The starting design is a 112-residue nanobody directed at an SH3 domain protein from Anaerococcus. The target sequence may be a single domain of that protein.

Target: MDIKIRQRTYRDEDNSFSPQLSYLIIEDTKMYSDKDKKSAVDNLDKGSIVKMIDPSDKDFALVDYNGNIGFVEKDVLKDF

Starting nanobody: EVQLVESGGGLVQAGGSLRLSCVASGITVSTSSLAWYRQPPGNERDWVATISGSRTFYADSVKGRFTVSRDNAKNTLYLQMNSLEPEDTATYYCWDVSNDIWGQGTLVTVSS

Predicted starting complex, target first:
């Protein structure tokens, strides 16, 4: 019976992100030109506010920071 | 007042090409973050492509087939769509990311 309870409470959407909403950068991070950590093109400071463009990838989100657009890792994004 | 007006949609056969335009007023296209989204019939609005500065970004489903560009003198954003597929059928919208302003949309229908 534990397996049924575990399946019922397991959710993949706990950190789901919405397009067009703003998010907080919670630690210094890199901005990427592709969904690949080898593609770093810029930096974002902790405390930056970004606007969500495409949250569809599981690891990366496409965001806008004051006209500077790139991919960031989802684990540094938080709603506020 | 910021306004975005899309045009260029229509009926096209699979394998064909179409160029959409988004004419902007109240913003300067060359310094704006602008995107194309599409809404297939009966479905959610999906991101297609974005341009900001010298960078362009594309959804995986359109990479290699669609090109976003702009003409700064005409203050216009373009979406060149090549090798069109029936799955590309949607209403296409341009979006000003910073001001959260959408155009009215232009319908693209791709027939097999």
């Amino acid at each position: 019976m534990d397996i049924k309870i575990r399946q019922r409470t397991y959710r993949d959407e706990d950190n789901s992100f919405s397009p067009q909403l703003s998010y907080l950068i919670i630690e210094d991070t890199k901005m990427y030109s592709d969904k690949d950590k080898k593609s770093a093109v810029d930096n974002l400071d902790k405390g930056s506010i970004v606007k969500m463009i495409d949250p569809s990838d599981k690891d990366f989100a496409l965001v806008d920071y004051n006209g500077n657009i790139g991919f960031v890792e989802k684990d540094v994004l938080k709603d506020f | 007042e910021v306004q975005l007006v899309e045009s260029g949609g229509g009926l096209v056969q699979a394998g064909g090409s179409l160029r959409l335009s988004c004419v902007a007023s109240g913003i300067t296209v060359s310094t704006s973050s602008l995107a194309w989204y599409r809404q297939p019939p009966g479905n959610e609005r999906d991101w297609v492509a974005t341009i900001s500065g010298s960078r362009t970004f594309y959804a995986d489903s359109v990479k290699g087939r669609f090109t976003v560009s702009r003409d700064n003198a005409k203050n216009t954003l373009y979406l060149q769509m090549n090798s069109l597929e029936p799955e590309d059928t949607a209403t296409y919208y341009c979006w000003d990311v910073s001001n959260d302003i959408w155009g009215q949309g232009t319908l693209v229908t791709v027939s097999s």

Every structure and effect on binding described here comes from computational prediction, not measurement. Numbering runs sequentially along each chain and follows no antibody scheme.

The nanobody lies across the target's strands. In CDR2, Thr50, Ser52 and Phe57 gather around target Ile69, while Arg55 forms a salt bridge with target Asp42 and hydrogen bonds to Asn68 and the Ile69 backbone. Target Ile53 is covered by framework Tyr37 and Trp47 and by CDR3 Trp95 and Val97. The CDR3 backbone hydrogen-bonds to target Lys51, and framework Asp60 pairs with target Lys35.

## Round 1

With I51W and F57I in CDR2, the design ranks about level with the start, which remains the running best. Binder position 51 makes no lasting contact as either residue. Ile57 still meets target Ile69 and Phe71 but lacks the phenyl ring's reach to Leu62 and Gly70. The pose shifts and CDR3 loses contacts with target Lys51, at no evident cost.

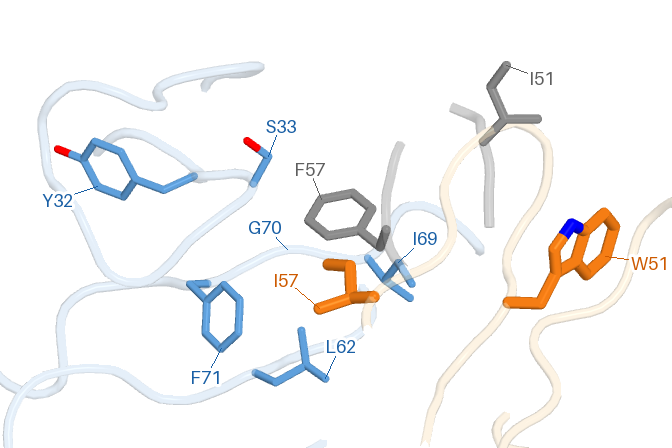
F57I and I51W near target Leu62, Ile69 and Phe71, with old side chains gray, new ones orange and target residues blue. Only one of the repeated predictions is pictured each time, with dashes for its possible hydrogen bonds; the text follows the consensus of the predictions, so the two can differ.

## Round 2

S33N in CDR1 and S52Y in CDR2 are together computed to be unfavorable. Binder Ser33 only grazes the target, whereas Asn33 hydrogen-bonds to the target's Gly67 backbone and rests on Ile69. Tyr52 lies against target Asn68 and Ile69 but gives up serine's bond to Gly67, and binder Arg55 trades its backbone partner from target Ile69 to target Ser33. The bulky ring may be disturbing CDR2.

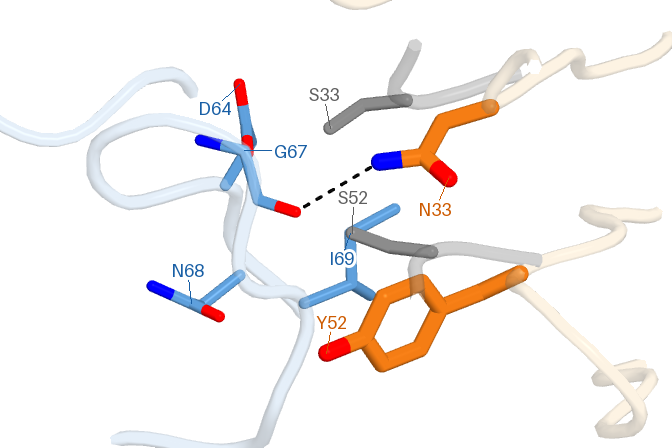
S52Y and S33N beside target Asp64, Gly67, Asn68 and Ile69.

## Round 3

The pair S33R and R55I ranks far lower. The variant cannot be placed reliably, so its contacts are unknown. Isoleucine cannot reproduce the salt bridge or side-chain hydrogen bonds of binder Arg55, and a long arginine at 33 may crowd target Gly67 and Ile69.

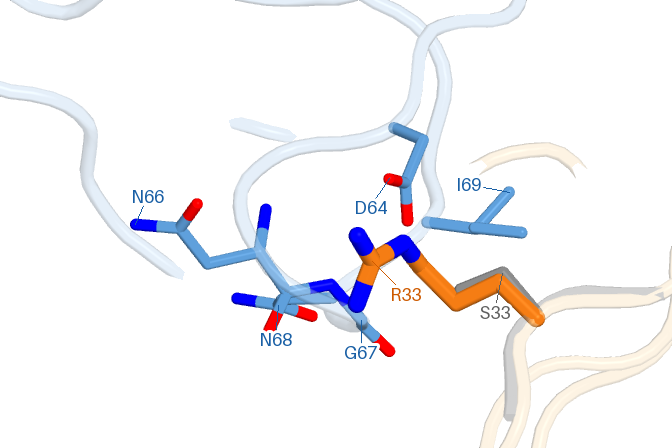
S33R laid onto the earlier pose, near target Asp64, Gly67 and Ile69.

## Round 4

S98R, a single replacement in CDR3, ranks higher and becomes the running best. The backbone of binder Ser98 hydrogen-bonds to target Lys51, whereas Arg98 only brushes that residue, so the local contacts do not explain the gain. In this design, binder Ser33 bonds to target Asp64 and binder Asp100 to target Gln20. Binder Arg55 lies against target Val41 while still bonding to Asn68 and Ile69.

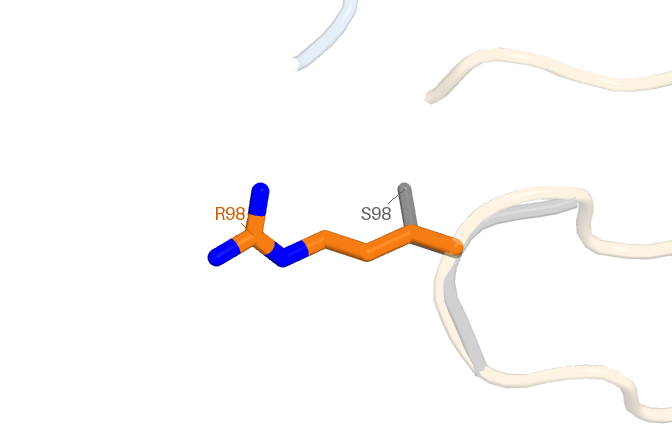
S98R with the old binder laid onto the new pose and no target residue close enough to draw.

## Round 5

Combining S52N with R98L is computed to be strongly unfavorable. No dependable pose emerges. Binder Ser52 fits against target Ile69 and bonds to the Gly67 backbone, a spot where asparagine may be too large. Removing Arg98 could also contribute.

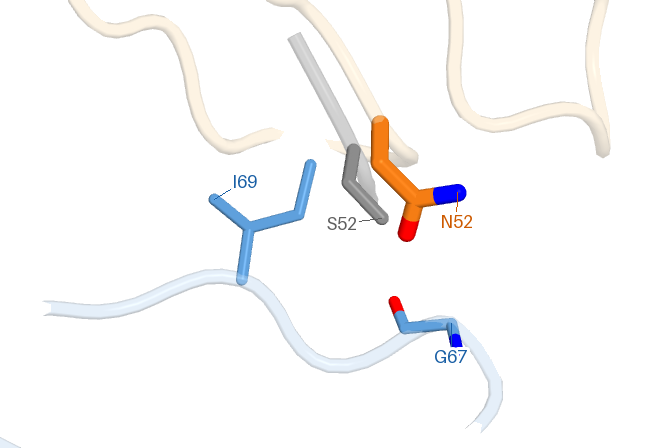
S52N next to target Gly67 and Ile69.

## Round 6

R55P and D100T give a design that ranks lower. Proline has no hydrogen-bond donor and loses arginine's hold on target Val41, Asn68 and Ile69. Thr100 merely skims target Gln20, to which aspartate bonds. The pose shifts and binder Ser33 releases target Asp64, so lost polar contacts in all three loops may share the blame.

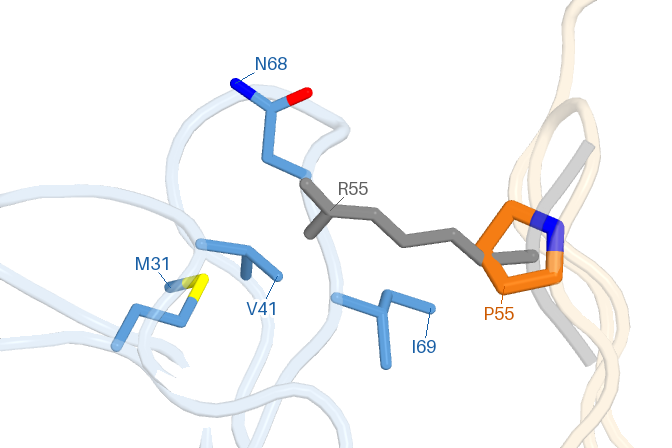
R55P with target Met31, Val41, Asn68 and Ile69.

## Round 7

The variant carrying R55F and F57E ranks much lower, and its placement is uncertain. Phenylalanine cannot supply the hydrogen bonds of binder Arg55. Glutamate at 57 would bring a charge to the nonpolar patch of target Leu62, Ile69 and Phe71, where shedding water is likely to be costly.

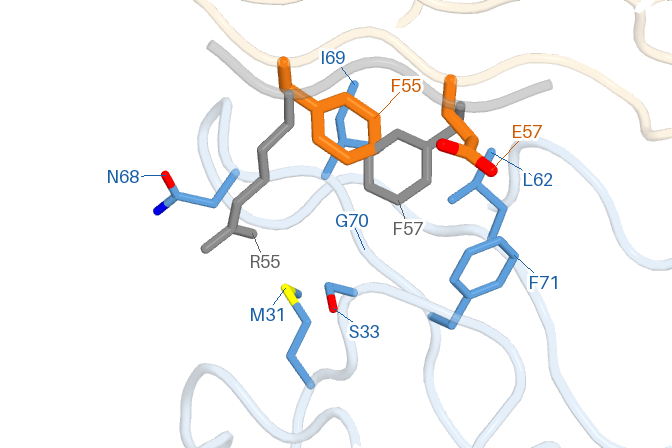
F57E and R55F among target Leu62, Asn68, Ile69 and Phe71.

## Round 8

R55P returns alongside R98Y, and the result is computed to be highly unfavorable. There is no trustworthy pose to inspect. Proline again removes the side chain that bonds to target Asn68 and Ile69. The steeper fall than in round 6 suggests that the accompanying replacement matters too.

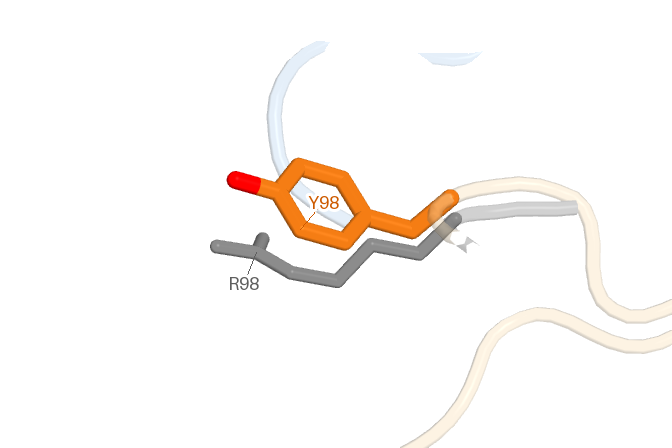
R98Y, with no target residue near enough to show.

## Round 9

S33G with R55L ranks far below the running best. The complex is not predicted with confidence, but both replacements remove hydrogen-bonding groups. Glycine lacks the hydroxyl that meets target Asp64, and leucine, though it might suit target Val41, offers nothing polar to Asn68.

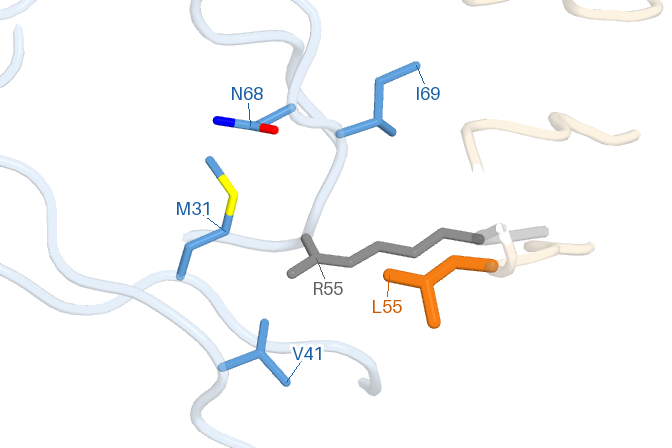
R55L near target Met31, Val41, Asn68 and Ile69.

## Round 10

Together, S52M and F57W are computed to be very unfavorable, with no reliable placement. Binder Ser52 and Phe57 both touch target Ile69. Enlarging both may leave CDR2 unable to settle around it, and methionine also lacks serine's hydroxyl for the bond to target Gly67.

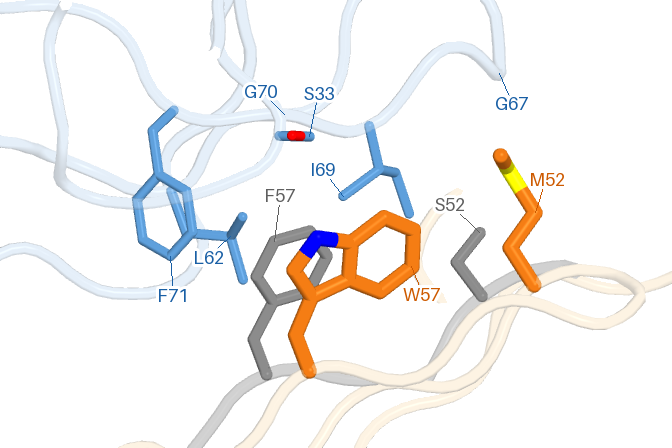
F57W and S52M around target Leu62, Gly67, Ile69 and Phe71.

## Round 11

V97I and R98F leave the ranking essentially unchanged and are not carried forward. Ile97 keeps valine's backbone bond to target Lys51 and its contact with Asp64, but not its packing against Lys51 and Ile53. Phe98, like arginine, hardly reaches target Lys51. Binder Ser33 and Arg55 lose their bonds to target Asp64 and Asn68, respectively, and the contacts do not show what compensates.

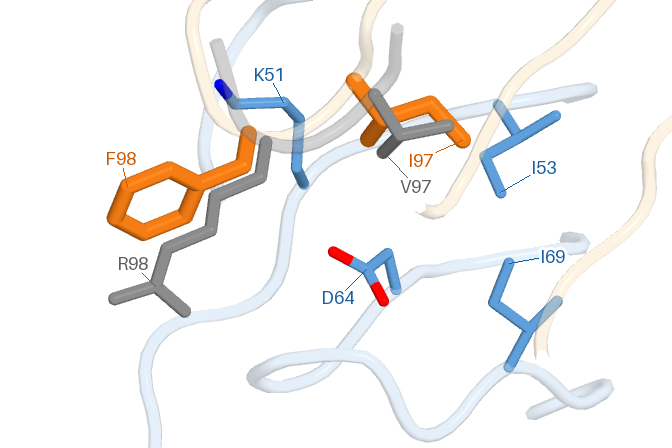
V97I and R98F with target Lys51, Ile53 and Asp64.

## Round 12

With R55N and R98N, the design ranks lower. Asn55 is polar but apparently too short, keeping none of arginine's contacts with target Val41, Asn68 and Ile69. Asn98 makes only glancing contact with target Lys51, Asp64 and Gly67, and binder Ser33 loses its bond to Asp64.

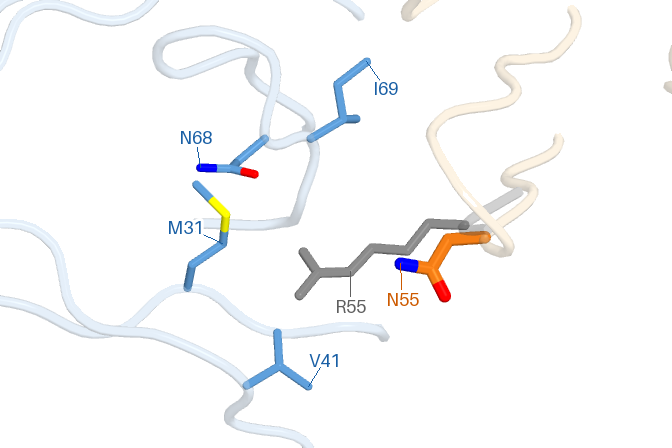
R55N beside target Met31, Val41, Asn68 and Ile69.

## Round 13

S30R in CDR1 plus S52K ranks much lower. Binder position 30 has no steady contact before or after, and Lys52 preserves serine's bond to target Gly67 and its contact with Ile69. Nearby, however, binder Arg55 loses target Val41 and Asn68. Lysine's bulk or charge may unsettle it, but similar losses are tolerated in round 11, so the size of the drop is unexplained.

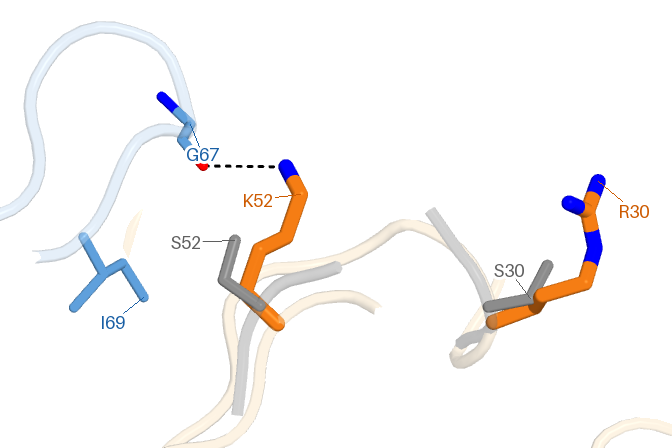
S52K and S30R with target Gly67 and Ile69.

## Round 14

The replacements S33Y and R55M are computed to be strongly unfavorable and leave the pose unresolved. Tyrosine may be too large for the place where binder Ser33 meets target Asp64 and Ile69. Methionine has much of arginine's length but none of its hydrogen-bond donors.

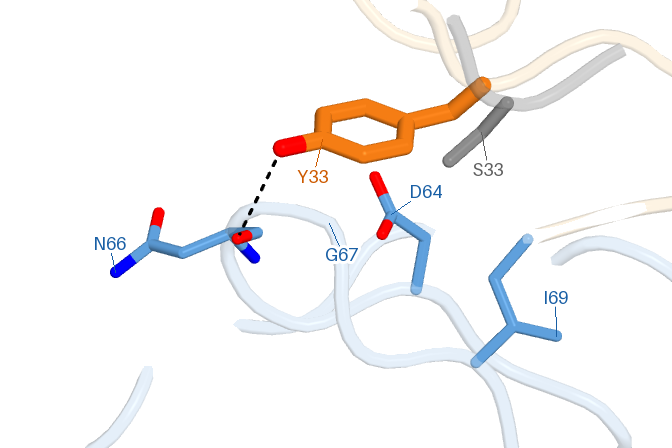
S33Y near target Asp64, Asn66, Gly67 and Ile69.

## Round 15

S33N combined with V97I ranks higher, and both join S98R in the running best. Asn33 keeps serine's contacts with target Asp64 and Ile69 and adds a hydrogen bond to the Gly67 backbone. Ile97 retains the backbone bond to target Lys51 and sits against Ile53 and Asp64. Meanwhile, binder Ser52 loses its bond to Gly67, Thr50 eases off Ile69, and Arg55 leaves Val41.

An amide bridging Asp64 and Gly67 plausibly helps, though neither replacement is tested alone. Each appears earlier with a different partner and no gain, so a pair's outcome says little about either member.

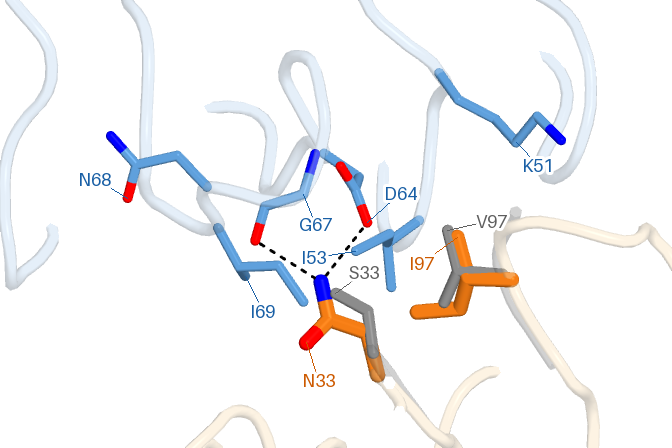
V97I and S33N with target Lys51, Ile53, Asp64, Gly67 and Ile69.

## Round 16

T50V and S52G in CDR2 are computed to be favorable, giving a new running best. Where Thr50 only grazes target Ile53 and Ile69, Val50 nestles against both, and exchanging a hydroxyl for a methyl should suit those nonpolar neighbors. Gly52 gives up most of serine's contact with Ile69, while binder Asn33 closes on target Gly67 and Arg55 regains target Val41. Removing the side chain at 52 may let the surrounding residues sit closer.

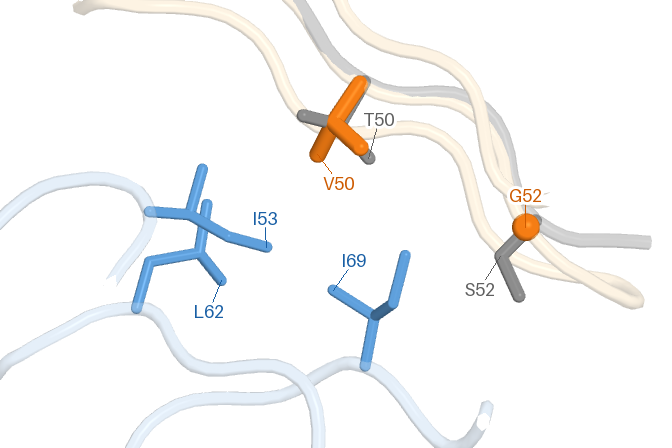
T50V and S52G near target Ile53, Leu62 and Ile69, with the old binder laid onto the new pose.

## Round 17

I51W with F57L ranks far lower, and no reliable complex is predicted. Leucine may cover target Leu62, Ile69 and Phe71 less well than the aromatic ring, and tryptophan adds bulk where binder Ile51 just reaches Ile69. The similar pair in round 1 is neutral, so either leucine's shape or the intervening replacements may make the difference.

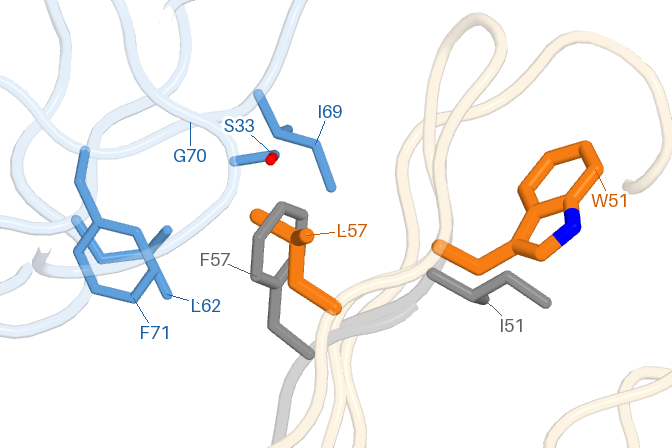
F57L and I51W beside target Leu62, Ile69 and Phe71.

## The resulting design

The overall best is the round 16 design, which carries S33N, T50V, S52G, V97I and S98R. It ranks far higher than the start, and its interface is predicted with confidence.

Final nanobody: EVQLVESGGGLVQAGGSLRLSCVASGITVSTSNLAWYRQPPGNERDWVAVIGGSRTFYADSVKGRFTVSRDNAKNTLYLQMNSLEPEDTATYYCWDIRNDIWGQGTLVTVSS

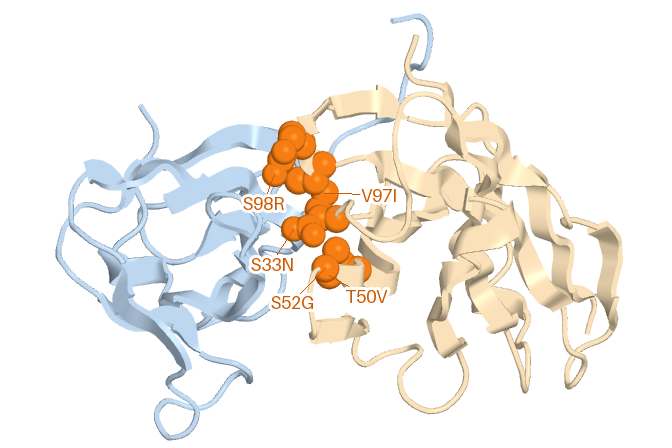
The whole final complex, with the target pale blue, the binder pale orange and side chains that differ from the start as orange spheres.

## What the target wants

The predictions favor nonpolar cover over target Ile53, Leu62, Ile69 and Phe71, supplied by binder Trp47, Val50, Phe57 and Ile97. Phenylalanine is the best-supported choice at 57, although isoleucine is tolerated in the starting background.

Around this core, they favor hydrogen bonds from side chains of suitable reach: a compact amide at binder 33 for target Asp64 and Gly67, and a long arginine at 55 for Asn68 and the Ile69 backbone. Arginine is also favored at binder 98, for reasons the contacts do not reveal.

Unchanged residues carry the rest of the modelled interface. Binder Tyr37 bonds to the target's Ile53 backbone, Asp60 and Asp46 pair with target Lys35 and Arg8, and Trp95 and Trp102 meet target Gln20. Framework Glu44, Arg45 and Tyr93 engage the target's Ile5 to Arg8 stretch.

The cautions are inferences from paired replacements. Every variant that replaces binder Arg55 or enlarges position 52 ranks lower, as do those with arginine, tyrosine or glycine at 33, or with glutamate, tryptophan or leucine at 57. The predictions favor keeping position 52 small and leaving Arg55 and Phe57 in place.